# Reshaping a nanobody's interface with a phage protein

The target, a phage protein: MKDMLGNIYELLCNNEYIKNMTFNDETEEYRIKYYEQPETADKTGPFITIRPVDVPNEAYHGSDKELSIEHLIQIDVESKYRATCKQMQYEIKKEMKKLGFGQVNGQGLDEYFSETKRYVDARRYDGNTRIYDTQY

The starting nanobody: EVQLVESGGGLVQPGGSLTLSCAASGSTSNIYVMAWYRQAPGKKRELVAEITIGGITDYMDSVKGRFTISRDNAKNSVYLQMNSLRAEDTAVYYCAAESFGPRPTFEDHWGQGTLVTVSS

The predicted pose of the binder on its target:
């Protein structure tokens, strides 16, 4: 009964490296959130934001009887170390591949924010799910 | 619980080379990042180079191509090869490690620092 974002969340939590980097023992919560980080979010360690990117549902419309929804998912990693962001994204890419998502080149972010003193590595992942129950 | 010991600092002429070493001891099985920082007199401490347990590295812009960080996970040691040294590289260099411990948060561990002086 989980939606796609929930499936991603659980898969990331089951990756040993990601778990070790994002689990807060004090709150017993993962530093992994959907859509955005609230202002009260735990930022004492590396954290991940999983966000669907609005894309036209018509990626396959009109050219094929095979109908699917293209999902473009952005996953942001934020950390005080840029190399941690890179290793996290390496592990995230492996997990996303298990769900049939591939990384989309040229649509990411790799920047330092002096206001927060943290690096952000944002990458986009592309995958497809069935648009409807096709018992046809 | 993690102790870091730096070595290899010293006096060197401009254009010269030094290798800094840092050995970690204690509870070292969960050291996910090792890094070198430096602090010049009157300046803030700055991150120079870092390396993850997976071998991914990053460098500050002014040292790219001159400095190389490497890590021996079996010895829990990190090294900084510094080539083509300049006067502005003069600083106290600190080894740092980020570990996941049994306590509720990540802990940063720091060495005592080793002085590098680049002077003619």
């Amino acid at each position: 009964m989980k939606d796609m974002l929930g499936n991603i969340y659980e898969l990331l939590c089951n990756n040993e490296y990601i778990k070790n980097m994002t689990f807060n023992d004090e709150t017993e919560e993962y530093r992994i959130k959907y859509y955005e980080q609230p202002e009260t979010a735990d930022k004492t360690g590396p954290f991940i934001t999983i966000r669907p990117v609005d894309v036209p549902n018509e990626a396959y419309h009109g050219s094929d009887k095979e109908l699917s929804i293209e999902h473009l998912i952005q996953i942001d990693v934020e950390s005080k170390y840029r190399a941690t962001c890179k290793q996290m994204q390496y592990e995230i890419k492996k997990e996303m591949k298990k769900l049939g998502f591939g990384q989309v080149n040229g649509q990411g972010l790799d920047e330092y924010f002096s206001e927060t003193k943290r690096y952000v590595d944002a990458r986009r992942y592309d995958g497809n799910t069935r648009i409807y129950d096709t018992q046809y | 619980e993690v102790q870091l010991v730096e070595s290899g600092g010293g006096l060197v002429q401009p254009g010269g080379s030094l290798t800094l070493s840092c050995a970690a001891s204690g509870s070292t099985s969960n050291i996910y990042v090792m890094a070198w920082y430096r602090q010049a007199p009157g300046k803030k401490r700055e991150l120079v180079a870092e390396i993850t347990i997976g071998g991914i590295t990053d460098y500050m812009d002014s040292v790219k191509g001159r400095f190389t960080i490497s890590r021996d996970n079996a010895k829990n040691s990190v090294y900084l090869q510094m080539n083509s040294l300049r006067a502005e590289d003069t600083a106290v260099y600190y080894c740092a490690a980020e570990s996941f411990g049994p306590r509720p948060t990540f802990e940063d561990h720091w060495g005592q620092g080793t002085l590098v002086t680049v002077s003619s």

The site includes target helix residues Y17, N20 and M21, loop residues around E26 and P46, and a stretch from K80 to Q87 that runs from a loop into a helix. The nanobody's CDR1 lies against the first of these patches, CDR2 covers Y81 to Q87, and CDR3 reaches across the loops. Residues are numbered sequentially along each chain, rather than by an antibody scheme.

All structures and outcomes here are model predictions, and none has been measured. Each mutant is compared with the reference, meaning the best design so far.

## CDR3 and CDR1 at the target's loops and helix

The mutant E98→Q + P104→L is predicted to bind far worse than the starting design. In the reference, these CDR3 residues rest against target Y81 and E26, respectively. One mutation removes a charge and the other frees a constrained backbone, but the mutant has no reliable modelled pose, so its contacts cannot tell us which matters.

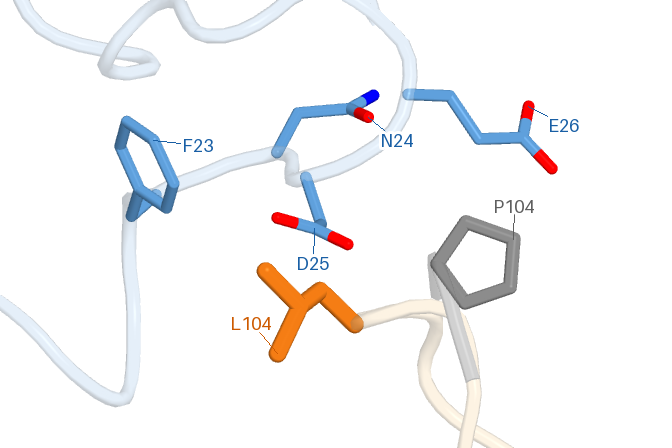
P104→L is shown near target F23, N24, D25 and E26, with the old side chain gray, the new one orange and target residues blue. Only one of the repeated predictions is pictured each time, with dashes for its possible hydrogen bonds; only those that persist from model to model count as bonds in the text.

In CDR1, Y32→Q is predicted to boost binding. The tyrosine lies against target Y17, N20 and M21 and hydrogen-bonds to N20, whereas glutamine touches only M21. A flexible polar side chain may suit this helix better than a bulky ring, even though it makes less contact. This mutant becomes the reference.

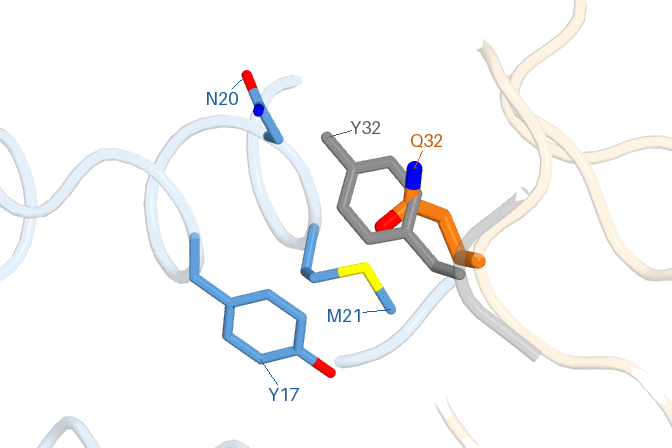
Y32→Q is shown beside target Y17, N20 and M21.

## CDR2 and the aromatic residues of CDR3

For E50→M + F106→Q, the predicted effect is strongly negative. Binder E50 in CDR2 sits against target Y81 and A83 and hydrogen-bonds to the A83 backbone, while F106 in CDR3 covers target M21, G45 and P46. Methionine is a poor hydrogen-bond partner and glutamine offers less nonpolar surface. The mutant cannot be placed with confidence, however, and neither change can be blamed alone.

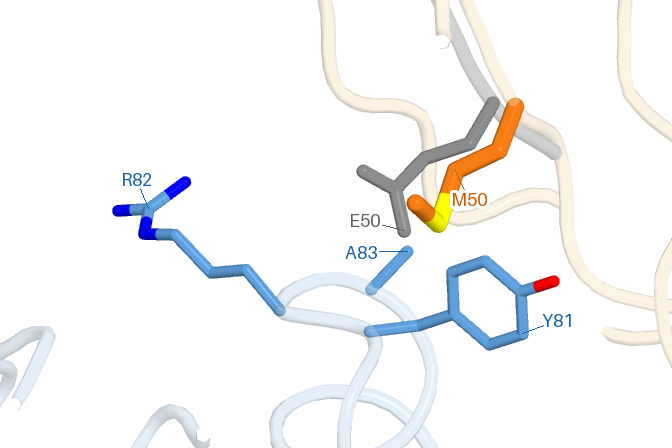
E50→M is shown with target Y81, R82 and A83.

T57→I leaves predicted binding about the same, and the reference stays. This CDR2 threonine only grazes target A83 and K86, and isoleucine only grazes A83, so the added hydrophobic surface probably has little to work with.

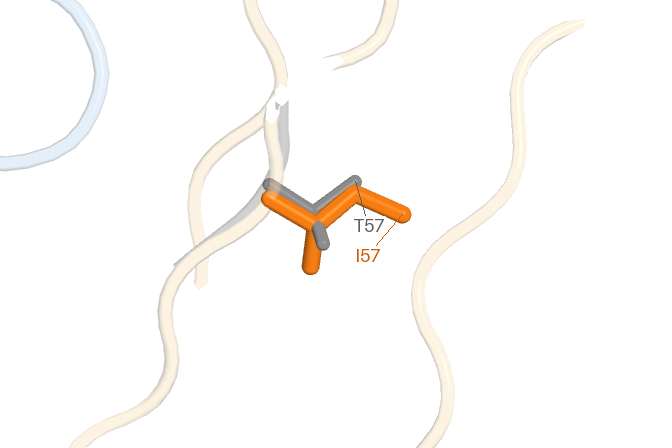
T57→I is shown with no target residue near enough to draw.

The pair T52→L + F100→I is expected to give a much weaker binder. In the reference, CDR2's T52 touches target A83 and hydrogen-bonds to Q87, and CDR3's F100 leans on target N20 and M21. Leucine is larger than threonine and lacks its hydroxyl, while isoleucine replaces a flat ring with a branched chain. No dependable pose emerges, and this mutant alone cannot separate the two effects.

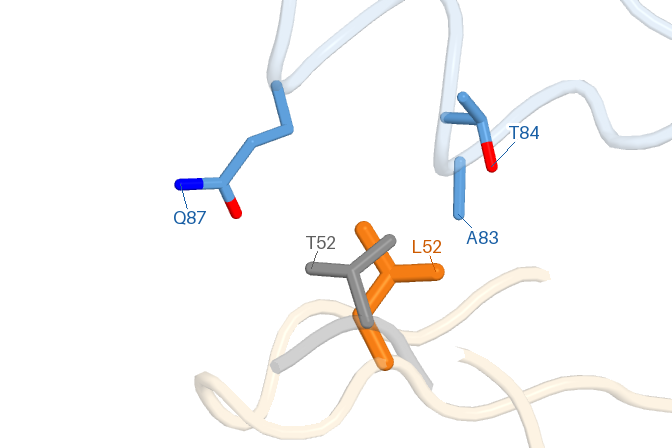
T52→L is shown with target A83, T84 and Q87.

## Around target M21, K80 and E26

Q32→F is predicted to diminish binding sharply. Phenylalanine keeps glutamine's contact with target M21 and adds N20, so lost contact does not explain the result. With both tyrosine and phenylalanine ranking below glutamine, the likely lesson is that an aromatic ring fits this CDR1 position poorly.

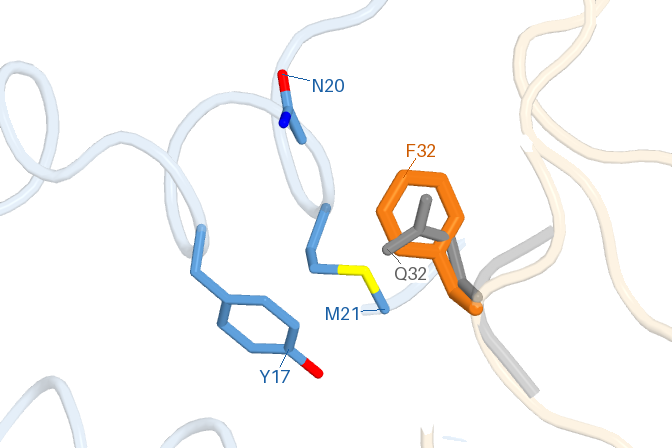
Q32→F is shown against target Y17, N20 and M21.

The CDR3 mutant D108→N is predicted to bind worse. Aspartate forms a salt bridge with target K80, which asparagine reduces to a hydrogen bond. Because the two side chains are nearly the same size, the comparison suggests that the negative charge itself is useful.

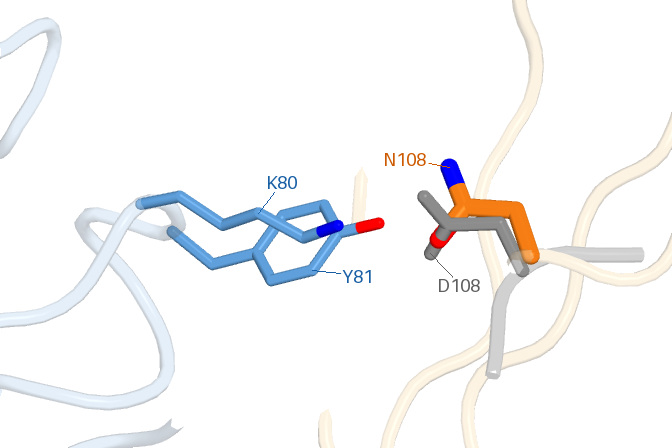
D108→N is shown near target K80 and Y81.

With R103→K + T105→V, the predicted effect is neutral, and neither mutation is kept. Binder R103 rests on target E26 and T105 brushes T44, but neither replacement holds a steady contact. Binder F100 also loses its contact with M21. In this version of CDR3, those interactions appear to contribute little.

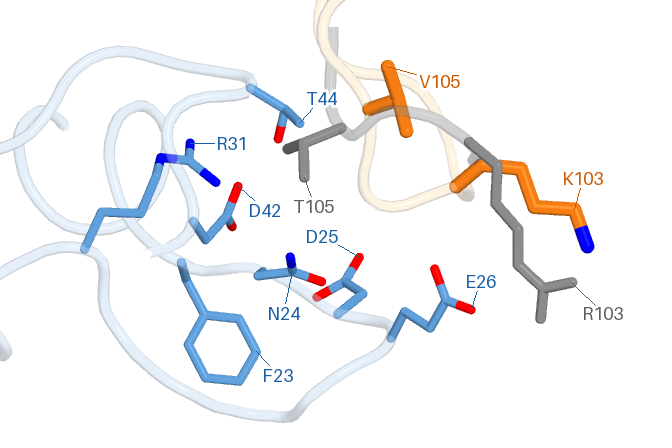
R103→K + T105→V is shown among target residues including E26, R31 and T44.

On its own, F100→I is predicted to bind better, and it joins Q32 in the reference. Isoleucine stays against target N20 but gives up M21, and binder K64 comes close to the like-charged target R82. These contacts do not explain the gain. The result does clarify T52→L + F100→I, which differs from this mutant only at position 52: that large loss now points to the leucine.

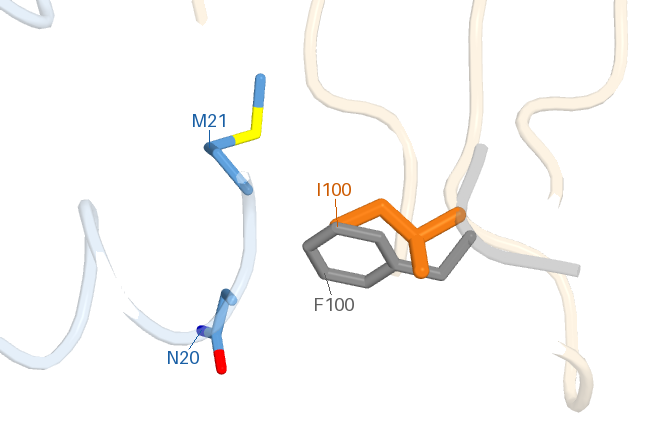
F100→I is shown beside target N20 and M21.

Tried again with I100 in place, Q32→F is expected to make a far weaker binder. The ring now spreads over target Y17, N20 and M21, where glutamine meets only M21. Seeing the same outcome in two backgrounds strengthens the inference that aromatic bulk is unwelcome here, however much of the helix it covers.

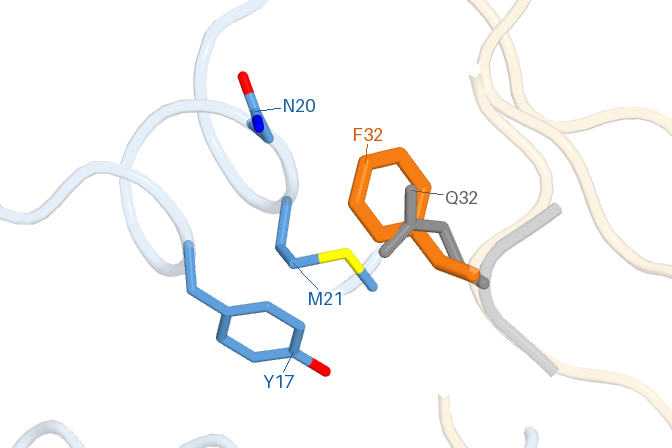
Q32→F is shown with target Y17, N20 and M21.

## The T44 loop and the K80 to Q87 stretch

P104→G + F106→S has a positive predicted effect, and both CDR3 mutations are carried forward. Proline's contacts with target N24 and E26 give way to a hydrogen bond from the glycine backbone to R31. Phenylalanine's cover of target M21, G45 and P46 is replaced by serine's hydrogen bond to K80 and a backbone-to-backbone bond with T44.

The neighbors adjust too. Binder P102 pairs its backbone with that of target D25, binder E98 reaches K80, and binder I100 shifts from N20 to M21. A more flexible, less bulky loop plausibly settles closer to the target, although the credit cannot be divided between the two mutations.

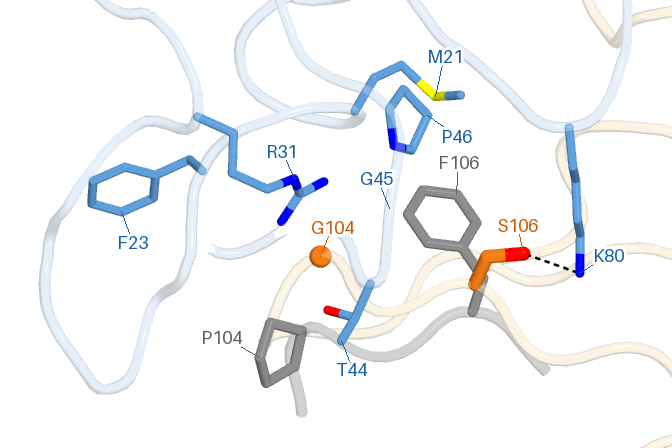
P104→G + F106→S is shown among target residues including M21, R31, T44, P46 and K80.

E50→H makes no appreciable difference to predicted binding, so E50 stays. Histidine still lies against target Y81 and A83 and bonds to the A83 backbone. The bond to the R82 backbone disappears, as does the packing of binder T52 against Q87. Position 50 therefore seems not to need a negative charge, at least when another polar side chain can reach A83.

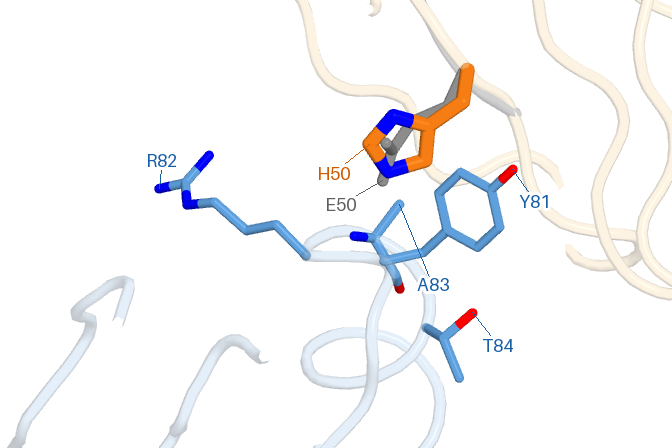
E50→H is shown with target Y81, R82, A83 and T84.

D58→P + D108→T is predicted to bind far worse. The aspartates, in CDR2 and CDR3, form salt bridges with target R82 and K80, respectively. Proline instead touches A83, and threonine hydrogen-bonds to Y81. Framework residues Y37 and L47 lose their hold on target Y81, and binder G54 loses its backbone bond to Q87. New hydrogen bonds to target N20, T84 and K80 apparently fail to compensate. The loss fits a need for acidic partners here, though proline may also distort the backbone.

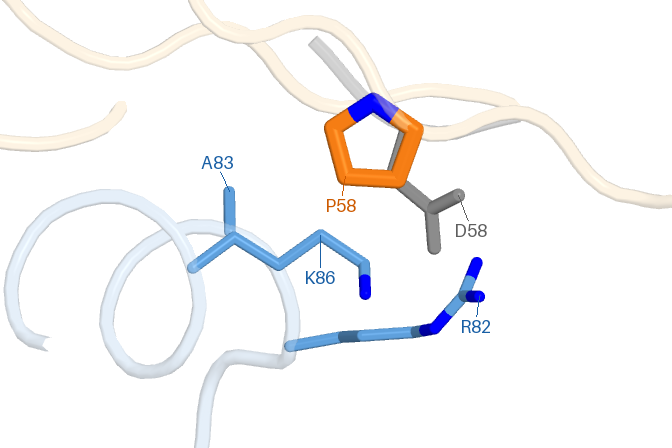
D58→P is shown near target R82, A83 and K86.

For I100→T + S106→D, the predicted effect is large and negative. Isoleucine nestles against target M21 and P46, while the more polar threonine only skims N20. Aspartate touches target T44 but lacks serine's hydrogen bonds to T44 and K80. Binder P102 also loses its packing against D25, and T105 its bond to T44. Although binder E98 gains a salt bridge to K80 and A35 meets Y81, either mutation may be unseating CDR3.

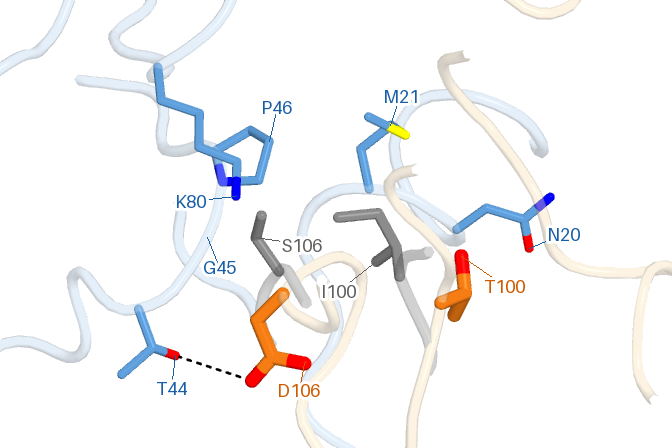
I100→T + S106→D is shown with target N20, M21, T44, G45, P46 and K80.

S106→R + D108→K is predicted to diminish binding greatly. Arginine rests on target P46 without serine's bonds to T44 and K80, and lysine trades the K80 salt bridge for a hydrogen bond to Y81. Binder E98 parts from K80, and the backbone bonds from G54 to Q87 and from P102 to D25 vanish. Added positive charge near a target lysine is a plausible cause, but the share of each mutation is unknown.

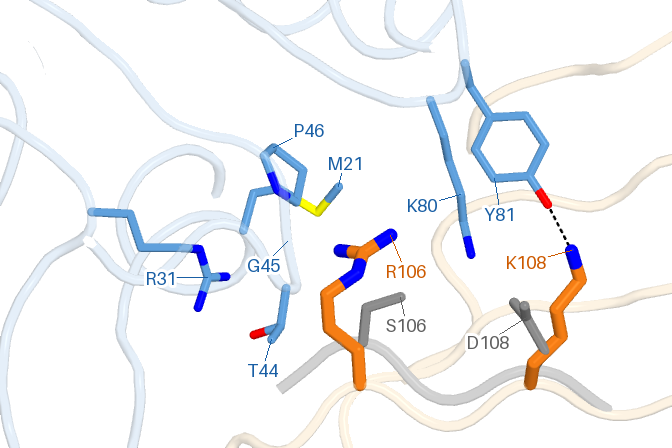
S106→R + D108→K is shown with the old binder laid onto the new pose, near target residues including T44, P46, K80 and Y81.

## The whole interface

The best design carries Y32→Q + F100→I + P104→G + F106→S. It is predicted to bind far better than the start, and its interface is modelled with confidence.

Its sequence: EVQLVESGGGLVQPGGSLTLSCAASGSTSNIQVMAWYRQAPGKKRELVAEITIGGITDYMDSVKGRFTISRDNAKNSVYLQMNSLRAEDTAVYYCAAESIGPRGTSEDHWGQGTLVTVSS

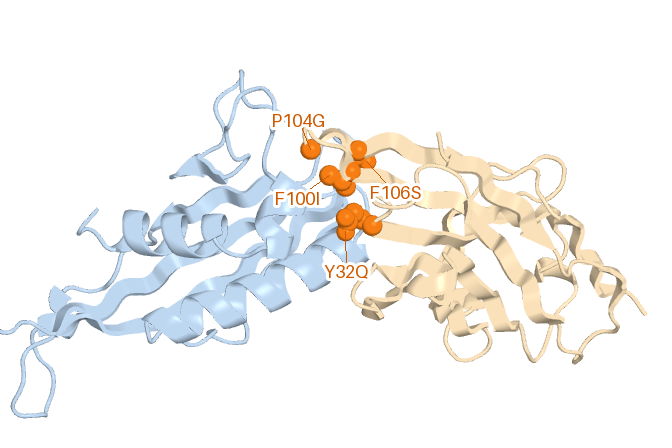
The final complex is shown with the target pale blue, the binder pale orange and the side chains that differ from the start as orange spheres.

The predictions favor a binder that meets the target's basic residues with acidic ones. The clearest case is D108 opposite target K80, while D58 opposite R82 is tested only in a pair. Binder V33, Y37, L47 and E98 surround target Y81, together with a hydrogen-bonding side chain at position 50, either glutamate or histidine. Along target A83 to Q87, small polar T52 is preferred to leucine, with G54 and I56 completing the contact.

In CDR3, the predictions favor isoleucine over phenylalanine at position 100, beside target M21 and P46. They also favor the small pair G104 and S106, with which the loop's backbone bonds to target D25, R31 and T44. In CDR1, they favor glutamine at position 32. They argue against an aromatic ring there, against removing the charge at 108 and, more tentatively, against positive side chains near target K80.